# Nanobody design against an amino acid ABC transporter substrate-binding protein

The target was an amino acid ABC transporter substrate-binding protein from Alphaproteobacteria.

Target sequence: MPLKARWMTCLSAALTLSASSAFATEKLLVVADEWPPFSGATLPNMGISLDVTQAVLVRAGYQVELAILPWTRVVSGAKSGEYDIITSLFLDTEFEKSLTYSDPFFTTEVKFVRKAGSDIVFDGLDSLKPYVIAVGTGFLYEPEFDSATYLNKFEVTTAIQGVRMVAAGRVDLTLDSTDVIRHAIQSEAPQLIDQVELFGPPLATPEIHMAVSKTRTDHEEIAAAFNAALVEMKADGSLDALLQKHTQN

Starting nanobody, numbered sequentially along the chain: QVQLVETGGGLVQPGGSLRLSCTASGFIFRDYTMNWVRQAPGKGLEWLSSINGKTGGTLYADSVKGRFTISRDNAKNTLYLQMNSLQPDDTAVYFCAKSELGALIEDFDYWGQGTQVTVSS

Co-folded model of the target and the binder:
Amino acid sequence: MPLKARWMTCLSAALTLSASSAFATEKLLVVADEWPPFSGATLPNMGISLDVTQAVLVRAGYQVELAILPWTRVVSGAKSGEYDIITSLFLDTEFEKSLTYSDPFFTTEVKFVRKAGSDIVFDGLDSLKPYVIAVGTGFLYEPEFDSATYLNKFEVTTAIQGVRMVAAGRVDLTLDSTDVIRHAIQSEAPQLIDQVELFGPPLATPEIHMAVSKTRTDHEEIAAAFNAALVEMKADGSLDALLQKHTQN
Amino acid sequence: QVQLVETGGGLVQPGGSLRLSCTASGFIFRDYTMNWVRQAPGKGLEWLSSINGKTGGTLYADSVKGRFTISRDNAKNTLYLQMNSLQPDDTAVYFCAKSELGALIEDFDYWGQGTQVTVSS
């Protein structure tokens, strides 16, 4: 029983109740682009990144709305404050100017794909100079590779188009997350599984994050709350259980 | 209505040169990949070259690399193929084709009527 148990002290009780209700009812808009299996409109729970990001934010006490948008709209919307959060995102120094990154919740490899049985080797970026490399328009793979104008890049729309072009001998190489390459072959062109191969050391082993738009005054608070909830979910096994649903389904 | 019209074919002696043109209409030319394909007598379609609309990036088949040059003029909605060091094996009907970025020959969506190139001594 509070020491102020009278109705005449209901201003304190009403203010306490109002403050609790206001914090508990905030809804965050979380966006990503189409990048299976990490994010996608038709994937179970909209993919690994959106499912994890939602679950962790809900654990942290937020309400969430999810959307899949074209990449150019995702980037501009988060920077302008049209949306609150981007997920399915590699760390990038340019994005850090506009976004506050969470701790990572997933790790992937970025590897090159060659025609099966090819003798192409990856031994640093200079070893790639003789080859034509299919790259996704606007994709970020790894900063040194992305800025390497001395490499012969040919733009494609999707990861599977890059894979198909390697199989047909139209380009020598393509690249993406190994998770994306395997998913794309399995879902769109399973006949290619033995015609191409991931090879060599990884170009990168990037981590996947969510990030909060700095147009919000509470961007550091949201990222910190996400990180704290993520630690709890790692410790109690619920993150692992959530991730296993995506690999077993 | 999408239209692609090839011109510039003809008879040429071995070692000679030709420049093919393809005039495009009915779509936003700079947004699409343009392609050259040929069909030699009694043979299937052979992809030769592609050029991206936005980046200008090019691909060549090994059979023509170093001899053929693809280019485009987006202001004129025109695709070109400069063919040098022509040999009798280059005798074919040459087609231009419109495609999405990264498409292969089976997925090219619109084709021209073709223009005949004959290399004969």
């Amino acid at each position: 029983m509070p020491l102020k148990a009278r109705w005449m002290t209901c201003l304190s009780a009403a203010l306490t109740l109002s403050a609790s209700s206001a914090f508990a009812t905030e809804k965050l808009l979380v966006v990503a682009d189409e990048w299976p299996p990490f994010s996608g409109a038709t994937l179970p729970n909209m993919g690994i990144s959106l499912d994890v990001t939602q679950a962790v934010l809900v654990r942290a006490g937020y309400q969430v709305e999810l959307a899949i948008l074209p990449w150019t709209r995702v980037v501009s919307g988060a920077k302008s404050g049209e949306y609150d959060i981007i997920t399915s995102l590699f760390l990038d120094t340019e994005f850090e100017k506009s976004l506050t990154y969470s701790d990572p919740f997933f790790t992937t490899e970025v590897k090159f794909v060659r025609k099966a049985g090819s003798d192409i080797v990856f031994d640093g970026l200079d070893s790639l100079k003789p080859y034509v490399i299919a790259v996704g328009t606007g994709f970020l793979y790894e900063p040194e590779f992305d800025s390497a104008t001395y490499l012969n890049k040919f733009e494609v729309t999707t990861a599977i188009q890059g894979v198909r072009m390697v199989a047909a001998g139209r380009v020598d190489l393509t690249l993406d997350s190994t998770d994306v390459i395997r998913h794309a072959i399995q879902s769109e062109a399973p006949q290619l599984i033995d015609q191409v191969e991931l090879f060599g050391p990884p170009l990168a082993t990037p981590e996947i994050h969510m990030a909060v738009s700095k147009t919000r005054t509470d961007h550091e608070e949201i990222a910190a709350a996400f990180n704290a909830a993520l630690v709890e979910m790692k410790a109690d096994g619920s993150l692992d259980a959530l991730l296993q649903k995506h690999t077993q389904n | 209505q999408v239209q692609l019209v090839e011109t510039g074919g003809g008879l040429v002696q071995p070692g000679g040169s030709l420049r093919l043109s393809c005039t495009a209409s009915g779509f936003i030319f700079r947004d699409y990949t343009m392609n050259w394909v040929r069909q030699a007598p009694g043979k299937g379609l052979e992809w030769l070259s592609s050029i991206n609309g936005k980046t200008g990036g090019t691909l060549y088949a090994d059979s023509v690399k170093g001899r053929f040059t693809i280019s485009r003029d987006n202001a004129k909605n025109t695709l070109y193929l400069q063919m040098n060091s022509l040999q009798p094996d280059d005798t074919a009907v040459y087609f231009c084709a419109k495609s999405e970025l990264g498409a292969l020959i089976e997925d090219f969506d619109y084709w021209g009527q073709g223009t005949q190139v004959t290399v004969s001594s």

All structures and binding outcomes here were predicted by computation, and none was measured in an assay.

## CDR2 and CDR3 along the target strand

Step 1 changed binder serine 50 to threonine, in CDR2, and the variant was predicted to bind more tightly than the starting design. Ser50 had hydrogen-bonded to target Arg170, whereas Thr50 only grazed target Phe154. Binder Asn52 and Thr55 also stopped packing against the target strand at Phe154 and Glu155, so the contacts did not explain the gain. This variant became the template, the best design so far and the base for further swaps.

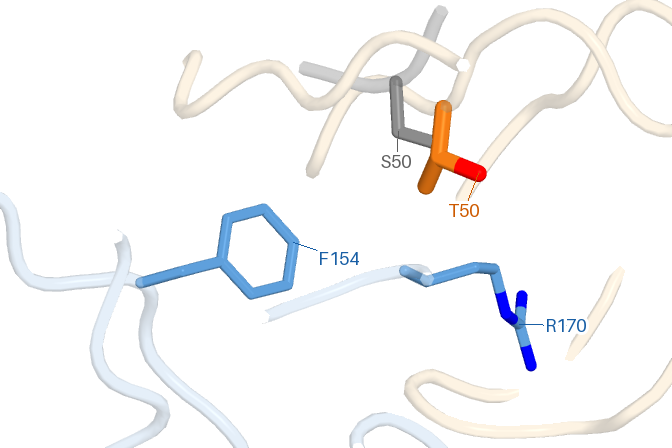
Serine 50 to threonine, with the old side chain in gray, the new one in orange, and target Phe154 and Arg170 in blue. In every panel, a dashed line is a polar contact in that particular model; a bond that most other predictions lack is treated as absent in the text.

Step 2 paired asparagine 52 to glutamine in CDR2 with leucine 101 to phenylalanine in CDR3. The model indicated improved binding. Where Asn52 had only brushed target Glu155, Gln52 hydrogen-bonded to its backbone and lay against target Phe154. Position 101 shifted its packing from target Glu155 and Val156 to Thr157, while binder Thr50, Thr55 and Ala103 gained packing. Neither swap could be credited alone, and both entered the template.

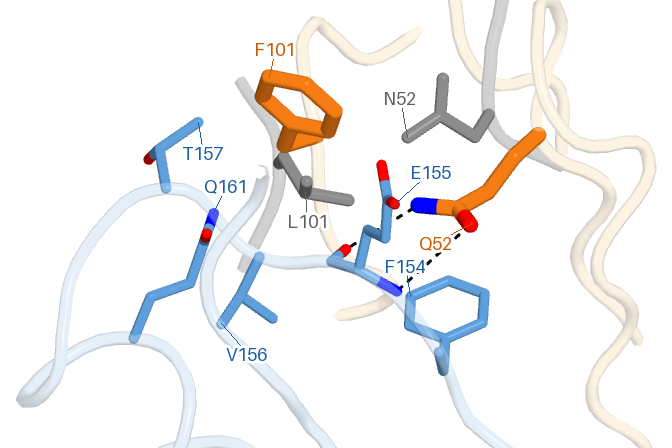
Leucine 101 to phenylalanine and asparagine 52 to glutamine, with target Phe154, Glu155, Val156 and Thr157.

In step 3, changing glutamine 52 to tyrosine was predicted to make the binder stick far less tightly than the template. The variant could not be placed reliably on the target. The rigid ring may have fitted poorly where glutamine had reached the strand backbone, and Gln52 stayed.

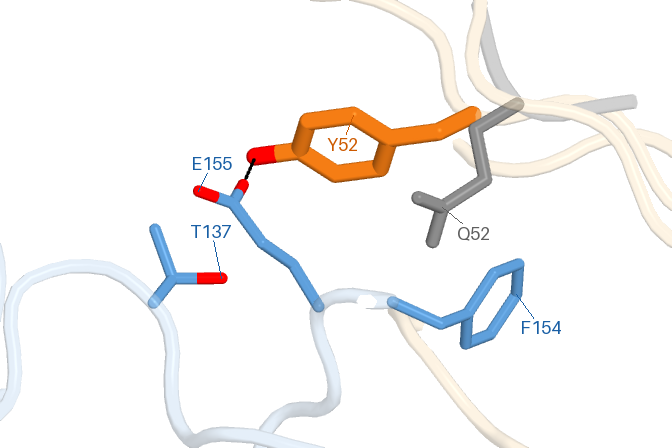
Glutamine 52 to tyrosine, with target Thr137, Phe154 and Glu155.

## The patch around target Val171 and Arg170

Step 4 took leucine 59 to phenylalanine in CDR2, giving a variant expected to bind far less tightly than the template. Leu59 had rested on target Val132, Phe154 and Val171. The ring kept Val132 and Phe154 but lost Val171. Binder Ala103 picked up target Phe154, but binder Leu104 came off target Arg170. A branched aliphatic side chain apparently matched this hydrophobic patch better than a flat ring, and Leu59 was kept.

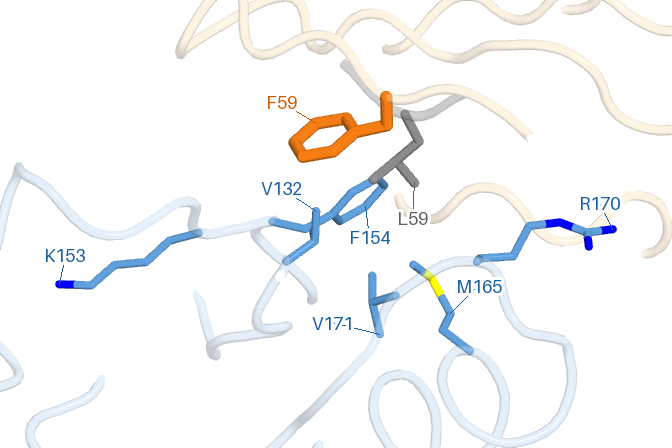
Leucine 59 to phenylalanine, with target Val132, Phe154, Arg170 and Val171.

For step 5, alanine 103 to lysine in CDR3, the model gave severely impaired binding. Ala103 had nestled against target Arg170 and hydrogen-bonded to it through its own backbone. A long, positively charged side chain may have been crowded or repelled there, although no dependable pose emerged to confirm this. The template kept alanine.

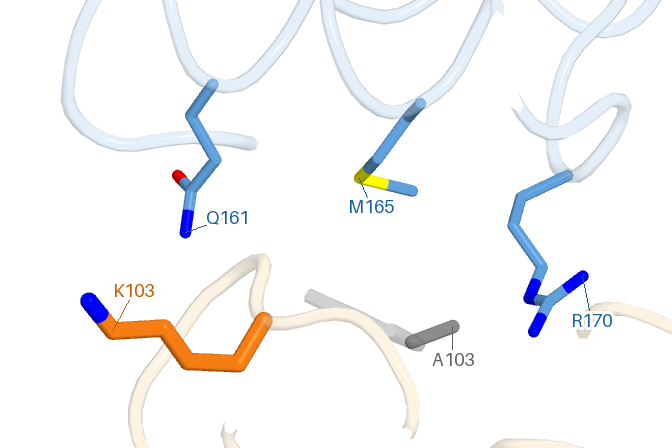
Alanine 103 to lysine, laid onto the earlier design's pose, with target Gln161, Met165 and Arg170.

## The strand edge and target Gln161

Step 6 combined threonine 50 to serine, threonine 55 to serine and phenylalanine 101 to glycine. Together they made the binder stick more tightly in the prediction. The smaller residues gave up packing on target Phe154, Glu155 and Thr157, respectively, and binder Ala103 and Leu104 stopped packing against target Arg170.

Hydrogen bonds appeared instead: binder Asp107 and the Gly101 backbone bonded to target Gln161, and binder Gly102 paired backbone to backbone with target Glu155. Glycine may have let CDR3 settle closer, but no swap was isolated. All three were carried forward.

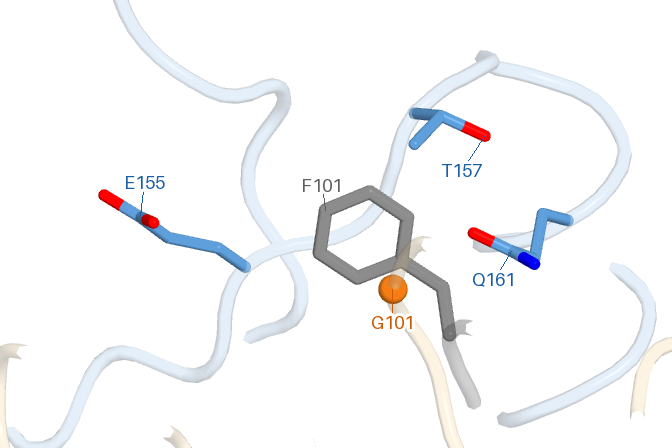
Phenylalanine 101 to glycine, with target Glu155, Thr157 and Gln161.

Step 7 returned glutamine 52 to asparagine, and this variant was computed to bind more tightly than the template. Gln52 had by then been touching target Phe154 and Glu155 without its hydrogen bond. Asn52 kept that packing and restored the bond to the Glu155 backbone, suggesting that the shorter amide suited the spacing in this template.

Binder Ser50 and Leu59 gained packing on target Phe154 and Arg170, respectively, and the backbone of binder Glu100 bonded to target Thr157. The bonds from binder Gly102 and Asp107 disappeared. Asn52 joined the template.

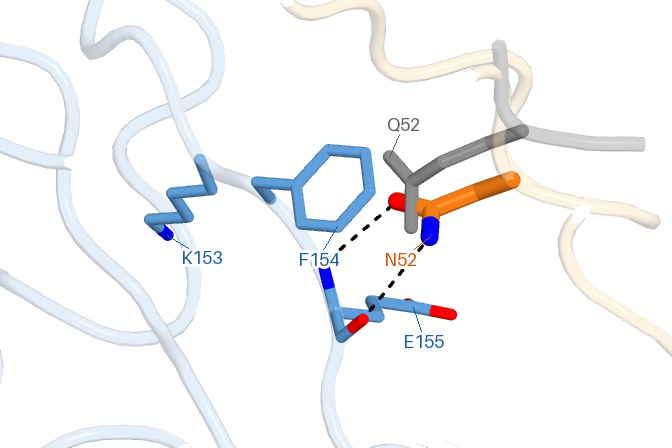
Glutamine 52 to asparagine, with target Lys153, Phe154 and Glu155.

## CDR3 against the target helix

Step 8 changed alanine 103 to tryptophan, for which the model showed impaired binding. Trp103 retained alanine's contacts with target Phe154, Met165 and Arg170 and added Val156 and Gln161, while binder Asp107 formed a salt bridge with target Arg164. However, binder Leu59, Glu100 and Leu104 lost their respective contacts with target Arg170, Thr157 and Met165. The large ring seemed to gain contact at its neighbours' expense, and the swap was dropped.

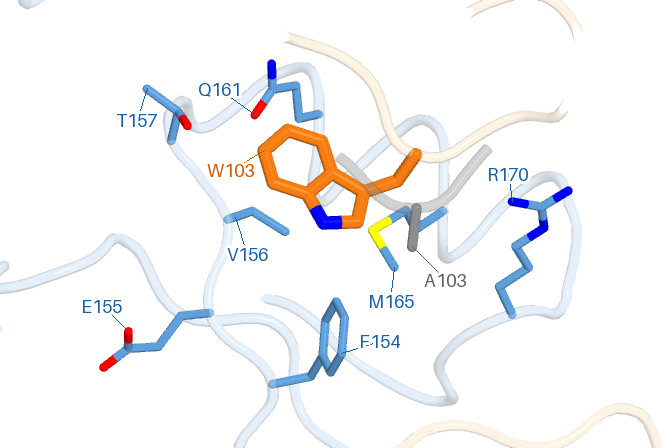
Alanine 103 to tryptophan, with target Phe154, Val156, Gln161, Met165 and Arg170.

In step 9, glutamate 100 to tyrosine, glycine 101 to tyrosine and glycine 102 to tryptophan were predicted to make the binder stick far less tightly. Tyr101 leaned on target Thr157 and Trp102 on target Gln161 and Arg164, where the glycines had made little contact. Yet position 100 lost its backbone bond to Thr157, binder Ala103 left target Phe154 and Met165, and binder Leu104 left Arg164. The combined bulk probably displaced the loop, and none of the swaps was kept.

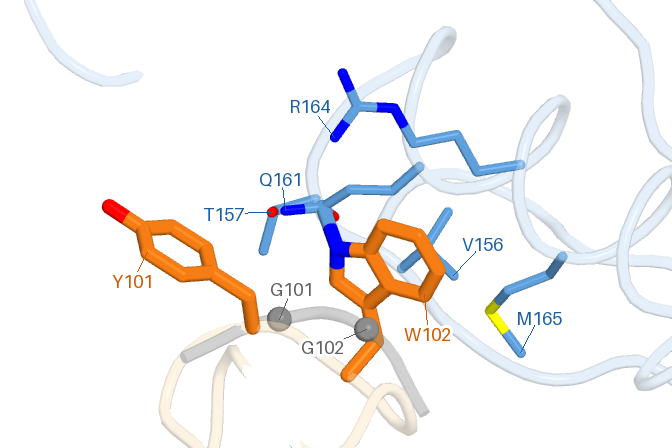
Glycine 102 to tryptophan and glycine 101 to tyrosine, with target Thr157, Gln161 and Arg164.

## CDR2 around target Phe154

The step 10 variant, leucine 59 to tryptophan, was expected to bind much less tightly than the template. Trp59 stayed on target Phe154 but traded Arg170 and Val171 for Val132 and Lys153, and binder Ala103 lost target Met165. As with phenylalanine, the aromatic ring missed Val171, again suggesting a poor match in shape. Leu59 remained.

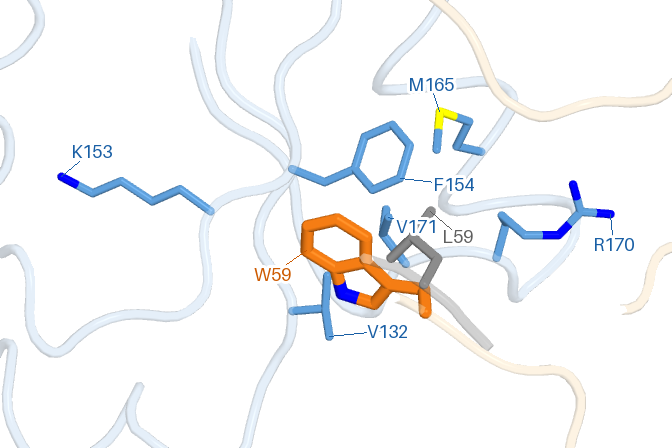
Leucine 59 to tryptophan, with target Val132, Lys153, Phe154, Arg170 and Val171.

Step 11 took asparagine 52 to tyrosine, and the modelled result was weaker binding. Tyr52 still lay against target Phe154 and Glu155 and hydrogen-bonded to Thr137 and Glu155, but the bond to the Glu155 backbone was gone. The new bonds apparently did not make up for an amide at the strand edge, and the template was unchanged.

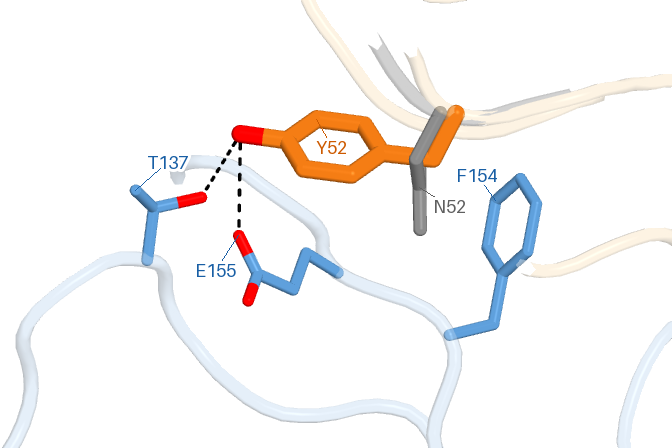
Asparagine 52 to tyrosine, with target Thr137, Phe154 and Glu155.

In step 12, serine 50 to arginine made the binder stick far less tightly, according to the prediction. Ser50 had sat against target Phe154, while the variant had no trustworthy bound structure. Arginine's size, or its charge near target Arg170, was a possible cause. Serine was retained.

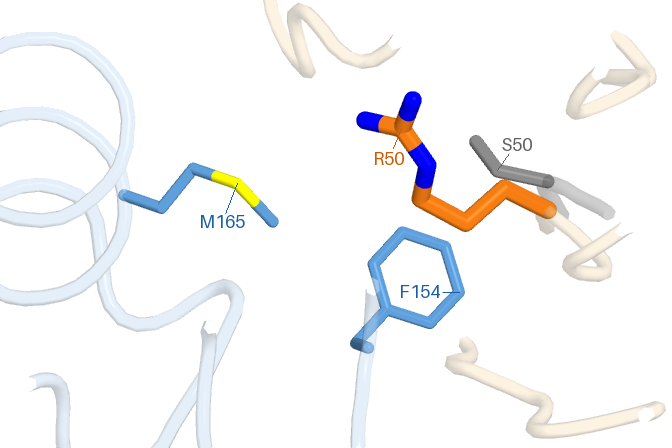
Serine 50 to arginine, with target Phe154 and Met165.

Step 13 changed serine 50 to tyrosine, and the variant was computed to bind less tightly than the template. Tyr50 pressed against target Phe154 and Arg170 and bonded to the Arg170 backbone. Binder Thr33, Lys54 and Gly102 also gained contacts, but binder Asn52 lost both its packing and its hydrogen bond to the strand. Making room for the ring seemingly dislodged Asn52, and the swap was not adopted.

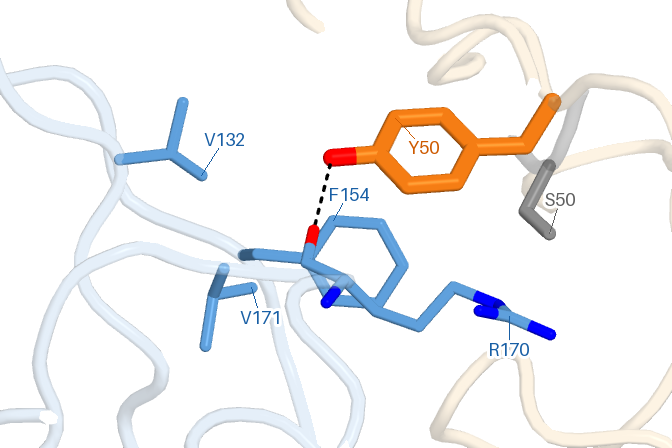
Serine 50 to tyrosine, with target Val132, Phe154, Arg170 and Val171.

## CDR1 and the neighbouring loops

Step 14 combined threonine 33 to phenylalanine in CDR1, asparagine 52 to lysine and leucine 104 to aspartate. The model returned greatly impaired binding, with no reliable placement on the target. Thr33 had only skimmed the strand, but Asn52 had bonded to it, and Leu104 had lain among target Arg164, Met165, Ala168 and Arg170. Aspartate may have been a poor substitute for that nonpolar packing despite the nearby arginines, though the effects could not be separated. All three swaps were discarded.

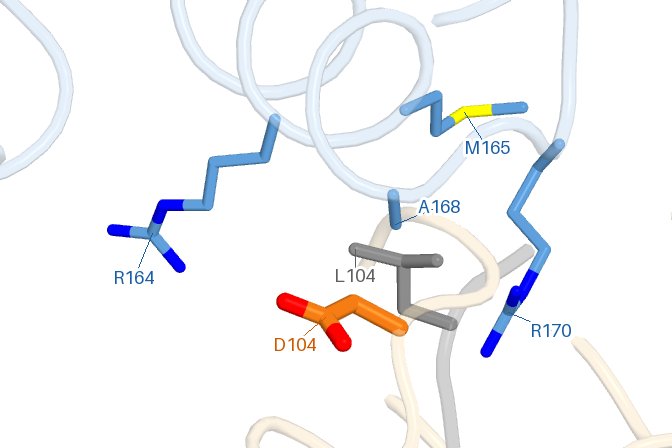
Leucine 104 to aspartate, with target Arg164, Met165, Ala168 and Arg170.

In step 15, threonine 33 to valine, alanine 103 to glycine and isoleucine 105 to proline were predicted to make the binder stick less tightly. Val33 gained packing on target Phe154, and Pro105, like isoleucine, scarcely reached target Arg170. Gly103 kept its backbone bond to Arg170 but lost target Phe154 and Met165, and binder Leu59 slipped off Arg170. The missing alanine methyl group was a plausible cause but was not tested alone. The template stood.

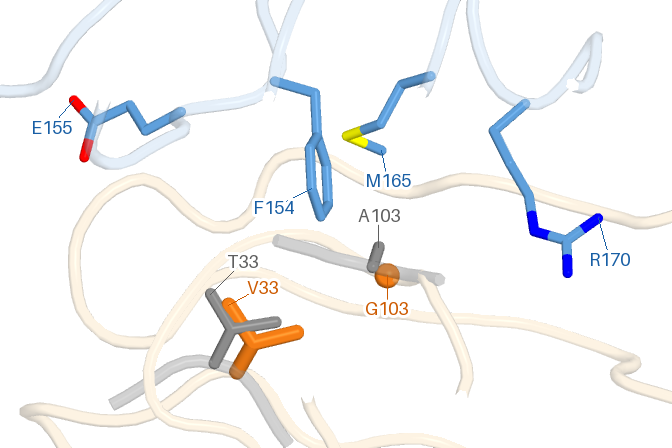
Alanine 103 to glycine and threonine 33 to valine, with target Phe154, Glu155, Met165 and Arg170.

## The whole interface

The best design came from step 7: QVQLVETGGGLVQPGGSLRLSCTASGFIFRDYTMNWVRQAPGKGLEWLSSINGKSGGTLYADSVKGRFTISRDNAKNTLYLQMNSLQPDDTAVYFCAKSEGGALIEDFDYWGQGTQVTVSS

It was predicted to bind far more tightly than the start, with a confidently modelled interface. Positions 50 and 52 had returned to their original residues, leaving threonine 55 to serine and leucine 101 to glycine as the only net changes.

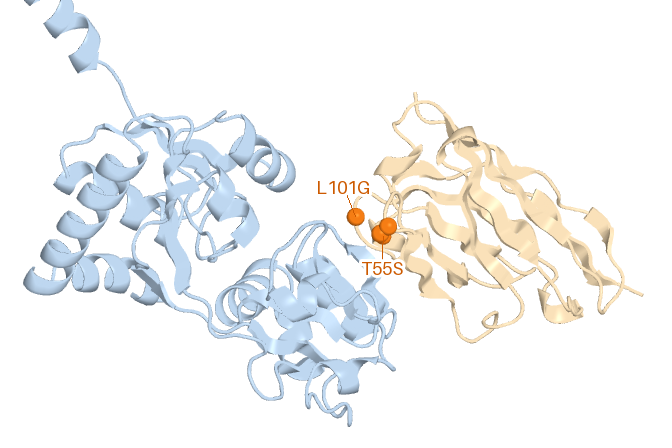
The final complex, with the target in pale blue, the binder in pale orange and the side chains that differ from the start as orange spheres.

The predictions favored a binder with compact residues around target Phe154: a small hydroxyl side chain at 50, an amide at 52 (preferably asparagine) bonding to the target Glu155 backbone, and alanine at 103, touching target Met165 while its backbone bonded to Arg170. Aliphatic packing came from binder Leu59 at target Val171 and binder Leu104 against the helix. Framework Trp47 rested on target Arg170, and the binder Glu100 backbone bonded to target Thr157. Ser55 and Gly101 were favored together, though never tested separately.

The predictions argued against aromatic rings at binder positions 50, 52, 59 and 103, long positive side chains at 50 and 103, and a run of aromatics across 100 to 102. Larger side chains often added contacts of their own while costing the binder those it already had.